The target is a DUF952 domain-containing protein from Lacihabitans soyangensis.

Target sequence: MISLQMQWWLTTINSKMLYHVVKETHWNTFKKSNLYFSETFDTENFIHLSEASQIKGVLKRYYKNQNNLLILCIEKEKLTSDLIYEKATNNDYFPHLYGGLNINAISKIIKGTYLELIDIEL

Starting nanobody, numbered sequentially along the chain: EVQLVESGGGLVQAGGSLRLSCAASGSVSNINAMGWYRQAPGKQRVVVASILSNGRTSYSNSVKGRFTISRDNAKNTVYLQMNSLKPEDTAVYYCWLYKKGGGLYWGQGTQVTVSS

Computed backbone of the complex, before any changes:
Amino acid sequence: MISLQMQWWLTTINSKMLYHVVKETHWNTFKKSNLYFSETFDTENFIHLSEASQIKGVLKRYYKNQNNLLILCIEKEKLTSDLIYEKATNNDYFPHLYGGLNINAISKIIKGTYLELIDIEL
Amino acid sequence: EVQLVESGGGLVQAGGSLRLSCAASGSVSNINAMGWYRQAPGKQRVVVASILSNGRTSYSNSVKGRFTISRDNAKNTVYLQMNSLKPEDTAVYYCWLYKKGGGLYWGQGTQVTVSS
Repeated sequence: MISLQMQWWLTTINSKMLYHVVKETHWNTFKKSNLYFSETFDTENFIHLSEASQIKGVLKRYYKNQNNLLILCIEKEKLTSDLIYEKATNNDYFPHLYGGLNINAISKIIKGTYLELIDIEL
Repeated sequence: EVQLVESGGGLVQAGGSLRLSCAASGSVSNINAMGWYRQAPGKQRVVVASILSNGRTSYSNSVKGRFTISRDNAKNTVYLQMNSLKPEDTAVYYCWLYKKGGGLYWGQGTQVTVSS
């Protein structure tokens, strides 16, 4: 019998979905193309992605009190750029995508304000 | 404005090789990434390979080990060396280029046909 802690671990690391928070205005410059590049890609050479459990922290740190936000819901196995988990904010490991995000990997887009999104269940 | 011109496509037998080239002209400063995607008949475009300004490369799983992307920064040109070609590699191959500040550009495409 697997412990509850091990079950949580297995569920988390086997998640098929990743997430990305972006302002709608930035997304709109890419939504009709086949590739998306984040606002920070130009300085970092990767796109920050998040596990479901990391989204609340991302919203609090970078998007507090902002409107017209999107959460891109991404199928991990459809990504064509290299995905590398690296140590980042708060000593947590975040999925970093080293290249463009192929838009056919996005299955759902959720729009809202910070207040509407901060407690969203993903 | 950026213009991209692909070349090097054609007909080749399975197991063969082709080298695609894509030259960028116009406002070609601040290029952050270049690469290729392809569109097979009746399918959506899919990313094949990318190369970042720092030299990092990425490949889709279907081409890893067979295709090599490279760039010549002095010529603003990206190349795709395609080895061990398979019939499922048959597609129109498009060069793309991403400039810092959000500019994403595409070429006209070049046809690659791999016969069995």

All structures and binding effects here are computed predictions, so experiments could show something different.

## Round 1: N32L

In the binder's CDR1, N32 rests against target F41 and hydrogen-bonds to target D42, both helical residues. The N32L variant is predicted to gain affinity, and it becomes the parent sequence.

L32 touches D42 without a hydrogen bond and gives up F41, while binder Y98 loses its packing against D42. These losses don't explain the gain, though leucine's similar shape may let it fill the same space with less water to shed.

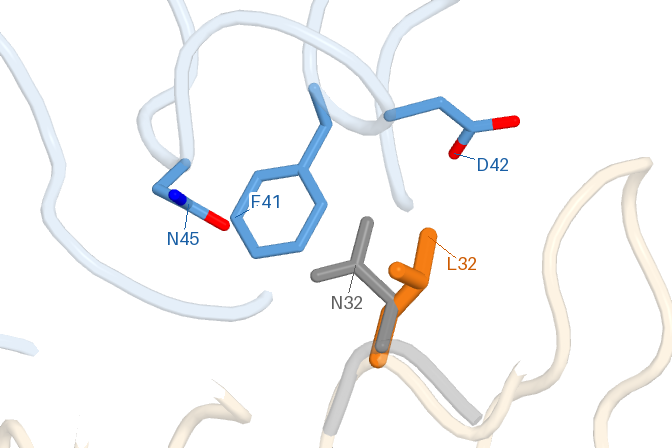
N32L near target F41, D42 and N45, with the old side chain gray, the new one orange and target residues blue. Only one of the repeated predictions is pictured each time, with dashes for its possible hydrogen bonds; the discussion ignores those that don't recur across predictions.

## Round 2: L32W+W96M

Binder L32 touches target D42, and W96 in CDR3 lies against target loop residues L35 and F37. Consider L32W+W96M, which is expected to worsen binding sharply.

The variant has no reliable modelled pose. Tryptophan may crowd position 32, or methionine may be a poor substitute for the broad ring at 96.

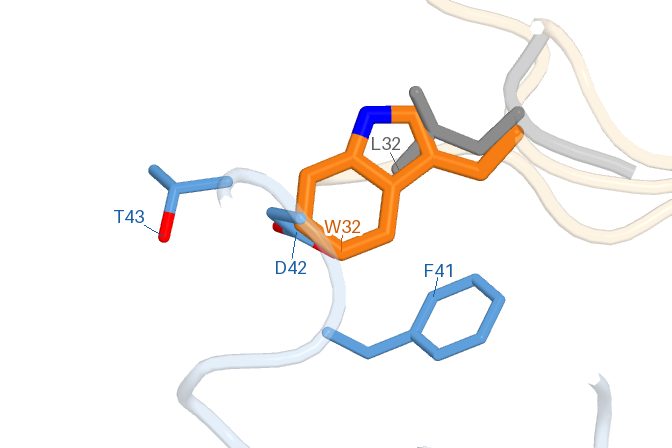
L32W near target F41, D42 and T43, with the variant laid onto the earlier design's pose.

## Round 3: Y98R

Binder Y98 in CDR3 nestles among target F30, F37 and F41 and hydrogen-bonds to D42. Of the parent sequence and the Y98R variant, the better predicted binder is the parent, by far.

No convincing complex emerges. Arginine could in principle pair with D42, but its flexible, charged side chain probably suits the cluster of phenylalanines much less well than a ring does.

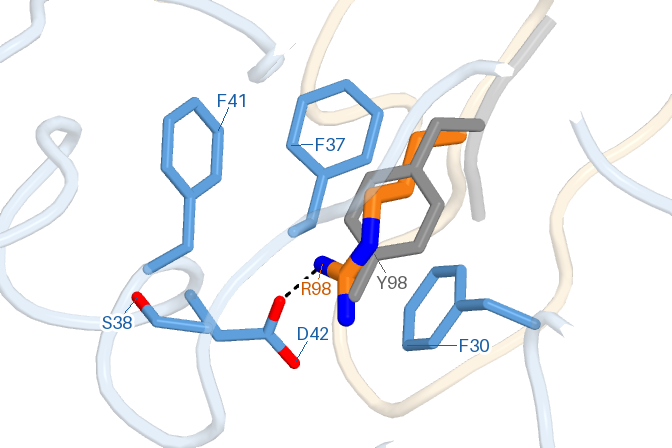
Y98R near target F30, F37, S38, F41 and D42.

## Round 4: S58Y+Y98S

Binder S58 in CDR2 touches target loop residue S81, while binder Y98 joins the phenylalanines and D42. With S58Y+Y98S introduced, predicted affinity falls steeply.

The binder's placement becomes uncertain. Serine at 98 likely leaves a gap among the aromatic rings, although extra bulk at 58 could also contribute.

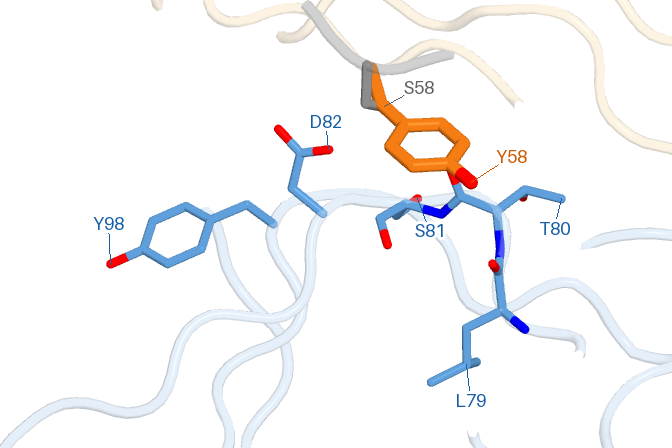
S58Y near target L79, T80, S81, D82 and Y98, with the variant laid onto the earlier design's pose.

## Round 5: L32K+S58L

Binder L32 and S58 meet target D42 and S81, respectively. The L32K+S58L variant is predicted to lose much of its affinity.

There is no dependable pose, even though lysine brings a positive charge to a position beside D42. Either its length or leucine's greasy bulk beside a polar loop could be responsible.

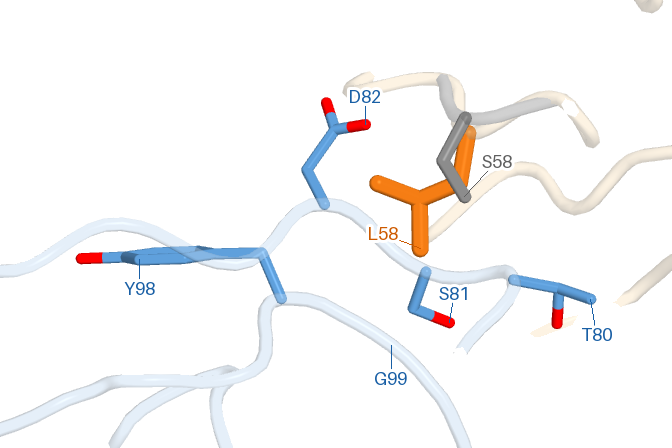
S58L near target T80, S81, D82, Y98 and G99, with the variant laid onto the earlier design's pose.

## Round 6: W96V+Y98M

Together, binder W96 and Y98 cover target F30, L35, F37 and F41, and Y98 also bonds to D42. Consider W96V+Y98M, which is expected to weaken binding greatly.

The modelled binder finds no clear seat. Both replacements are hydrophobic, which suggests that this patch also needs ring shape, size or the tyrosine hydroxyl.

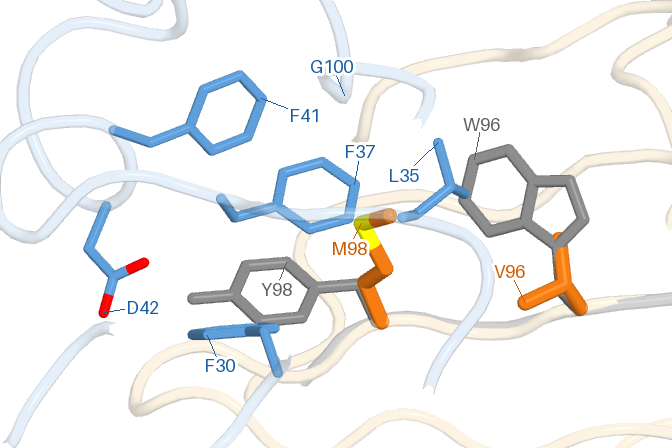
W96V+Y98M near target F30, L35, F37, F41, D42 and G100, with the variant laid onto the earlier design's pose.

## Round 7: T57R

Binder T57 in CDR2 only grazes target D82. Between the parent sequence and the T57R variant, neither is clearly the better predicted binder, so the parent stays.

R57 also just brushes D82, without forming a salt bridge. This position probably lies too far out on the rim for its charge to help.

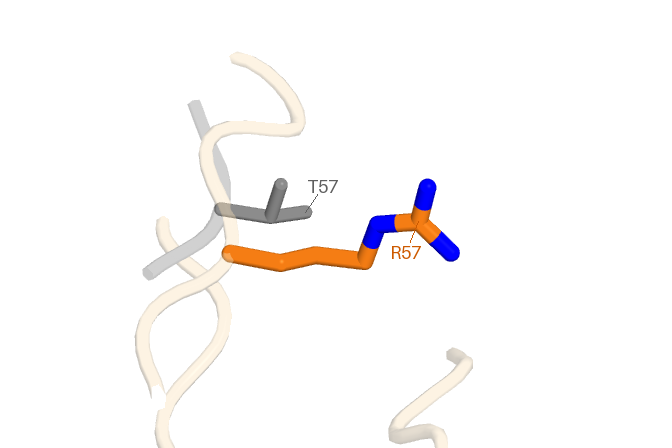
T57R, with no target residue close enough to be drawn.

## Round 8: L32V

Binder L32 sits against target D42. With L32V introduced, computed affinity drops a long way.

This small change is enough to leave the pose unresolved. Asparagine and leucine both branch one carbon farther from the backbone than valine does, so reach and shape may matter more here than hydrophobicity.

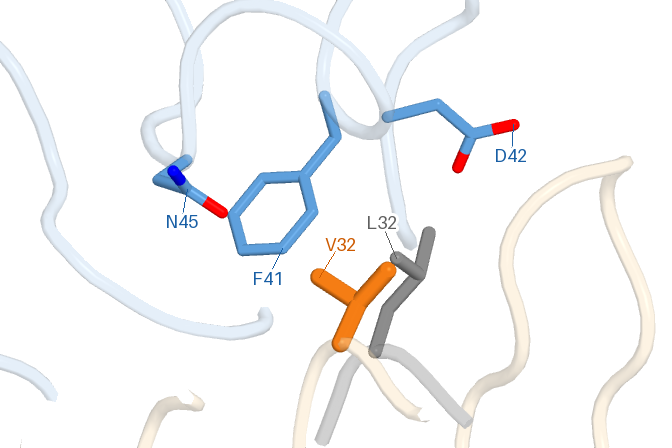
L32V near target F41, D42 and N45.

## Round 9: L32P+R56S

Binder L32 contacts target D42, while R56 in CDR2 forms a salt bridge with target D82 and leans on the target's Y98. The L32P+R56S variant is predicted to bind far more weakly.

No trustworthy complex results. Proline may distort CDR1, and serine lacks the charge and length for arginine's contacts, but their effects can't be separated.

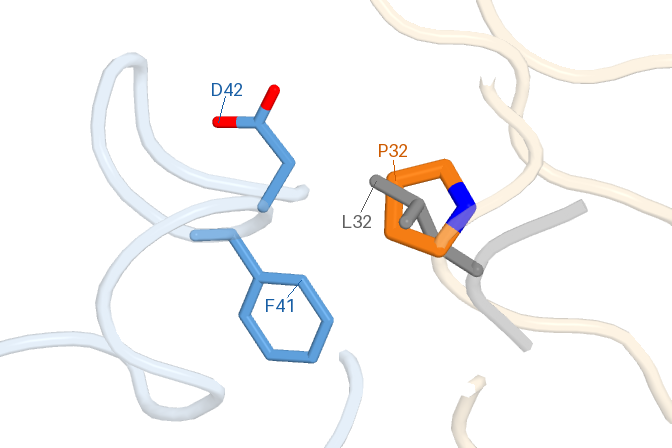
L32P near target F41 and D42.

## Round 10: S58Q

Binder S58 makes its contact with target S81. Consider S58Q, which is expected to worsen binding.

Q58 touches target S81 and D82, hydrogen-bonding to S81 and to the backbones of target D82 and Y98. The richer contacts don't account for the decline. Perhaps desolvating and immobilizing a longer polar side chain costs more than those bonds repay.

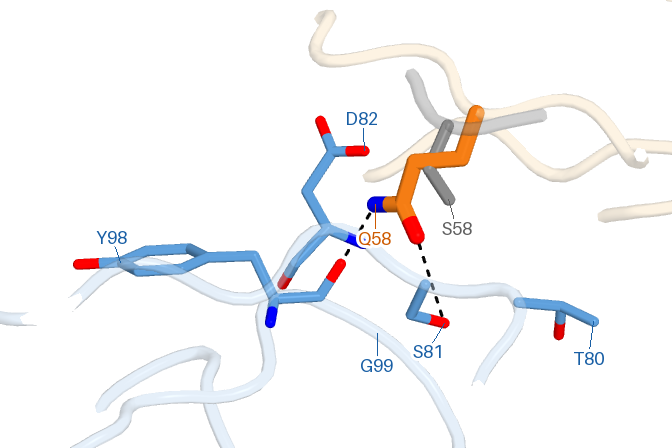
S58Q near target T80, S81, D82, Y98 and G99.

## Round 11: L32H+G102Y

Binder L32 meets target D42, and G102 in CDR3 skims target F30. Of the parent sequence and the L32H+G102Y variant, predictions strongly favor the parent as the better binder.

The variant cannot be placed with confidence. Each mutation introduces a ring where there was none, and either might crowd the interface.

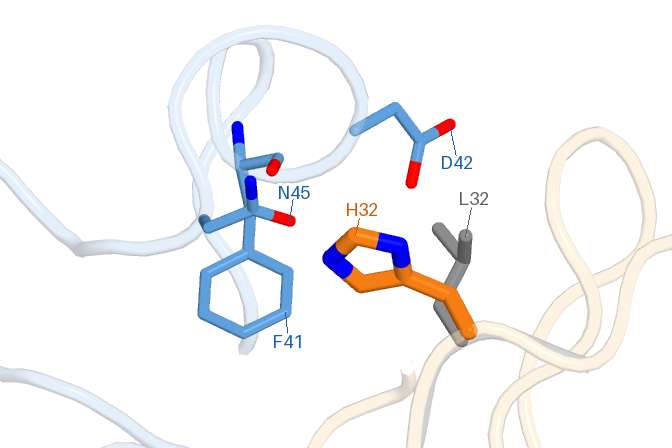
L32H near target F41, D42 and N45.

## Round 12: S50G

Binder S50 in CDR2 has only a glancing contact with target S81. With S50G introduced, predicted affinity plunges.

The pose becomes unreliable, which so faint a contact doesn't explain. Glycine may loosen the strand that supports CDR2.

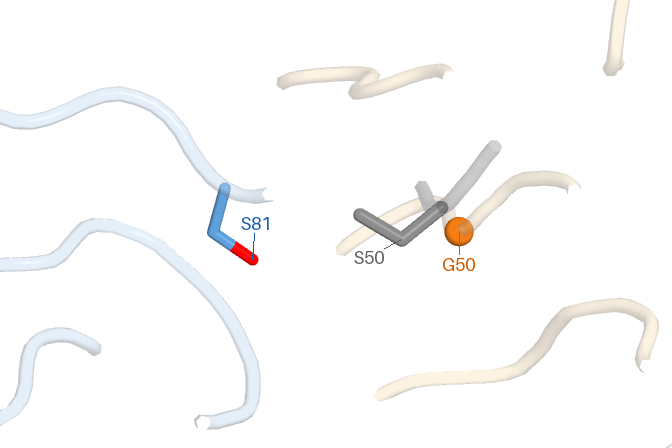
S50G near target S81.

## Round 13: R56K+Y98F

Binder R56 engages target D82 and Y98, while the binder's own Y98 contacts the phenylalanines and bonds to D42. The R56K+Y98F variant is predicted to suffer a large loss of affinity.

Charge and ring are both retained, yet no firm pose appears. The hydroxyl that bonds to D42 may be essential, or lysine may fail to replace arginine's flat guanidinium group, or both.

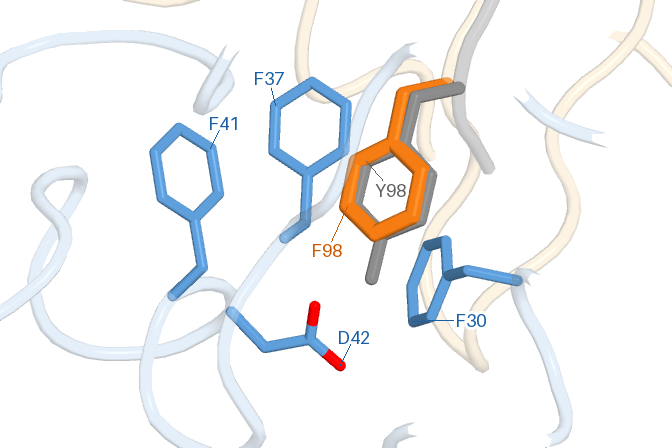
Y98F near target F30, F37, F41 and D42.

## Round 14: L52Q

Binder L52 in CDR2 rests against target F41. Consider L52Q, which is expected to impair binding severely.

The complex is no longer well defined. A flexible polar amide is probably a poor partner for the nonpolar face of F41.

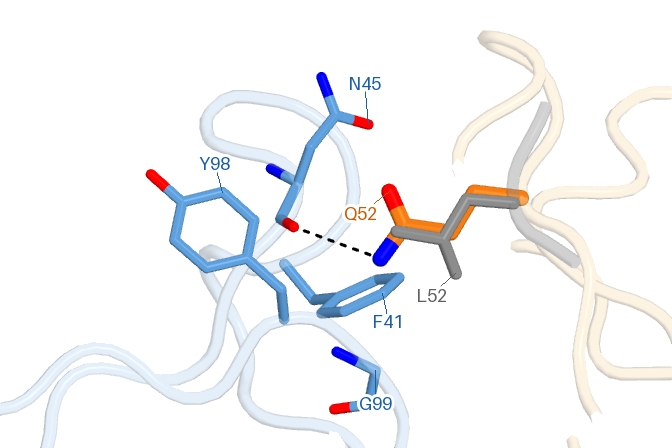
L52Q near target F41, N45, Y98 and G99.

## Round 15: L52Y+G102A

Binder L52 contacts target F41, and G102 lightly brushes target F30. Of the parent sequence and the L52Y+G102A variant, the better predicted binder is the variant, which becomes the new parent.

Y52 reaches target F37, F41 and G99 and hydrogen-bonds to the backbone of target G100, while A102 has no consistent contact. Binder Y98 regains its packing against D42 and binder L104 picks up F30, though binder A33 and W96 lose F37.

Tyrosine plausibly helps by keeping a nonpolar face against F41 while adding a bond at its tip. Alanine might also steady CDR3, so neither mutation can take sole credit.

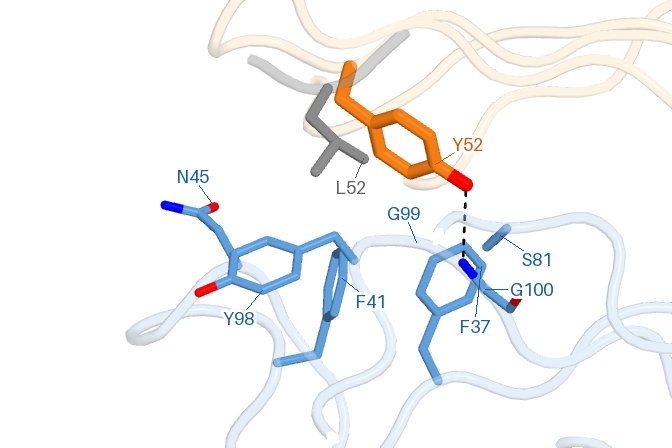
L52Y near target F37, F41, N45, S81, Y98, G99 and G100.

## Round 16: V28T+G103K

Neither binder V28 in CDR1 nor G103 in CDR3 has a lasting contact with the target. With V28T+G103K introduced, predicted affinity rises, and both mutations are kept.

T28 and K103 make no stable contacts either, but binder A102 takes over from L104 against target F30. A subtle shift in CDR3 could be involved, though the contacts leave the cause open.

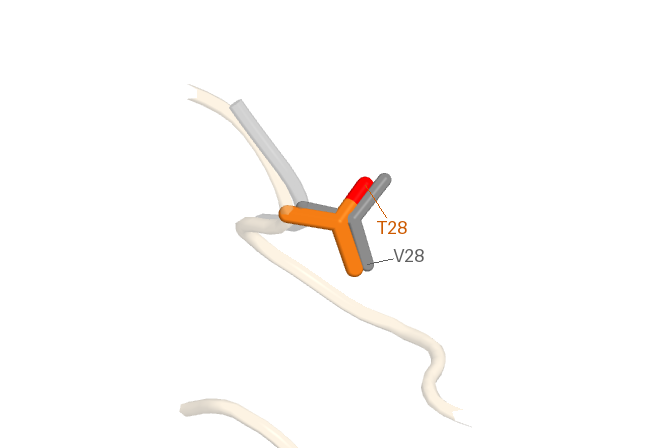
V28T, with no target residue close enough to be drawn.

## The final design

The best design carries V28T+N32L+L52Y+G102A+G103K and is predicted to bind far better than the starting nanobody. In its confidently modelled interface, target F37 again contacts binder W96 and no longer touches Y52.

Final sequence: EVQLVESGGGLVQAGGSLRLSCAASGSTSNILAMGWYRQAPGKQRVVVASIYSNGRTSYSNSVKGRFTISRDNAKNTVYLQMNSLKPEDTAVYYCWLYKKGAKLYWGQGTQVTVSS

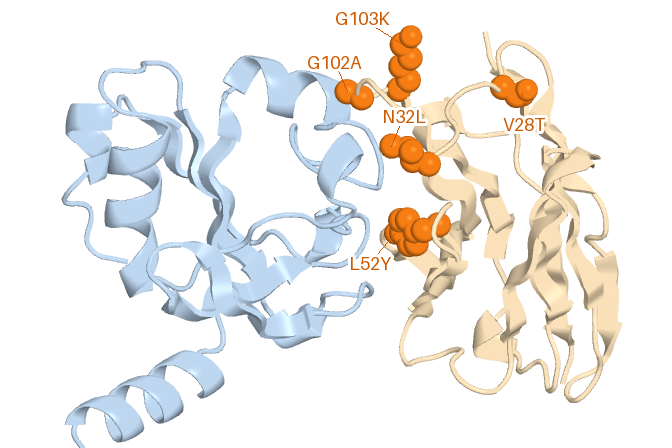
The whole final complex, with the target pale blue, the binder pale orange and side chains that differ from the start as orange spheres.

## What this target wants

Predictions favor covering target F30, L35, F37 and F41 with large aromatic side chains. Binder W96, Y98 and Y52 do this, with the tyrosines also bonding to target G100 (from Y52) and D42 (from Y98). Every variant that replaces binder Y98 fares far worse, although only Y98R tests that position alone.

Around target D42, the favored arrangement is binder L32, packing from K100 and a backbone hydrogen bond from G101. Binder R56 supplies a salt bridge to target D82. Binder Y37, R45, V47, L104 and W106 hold the target's S33–L35 loop in the model, but remain untested.

The predictions argue against valine at binder position 32, glutamine at 52 or 58, and glycine at 50, while arginine at 57 adds nothing clear. They favor side chains that fit closely, and an extra charge or hydrogen bond is not enough by itself.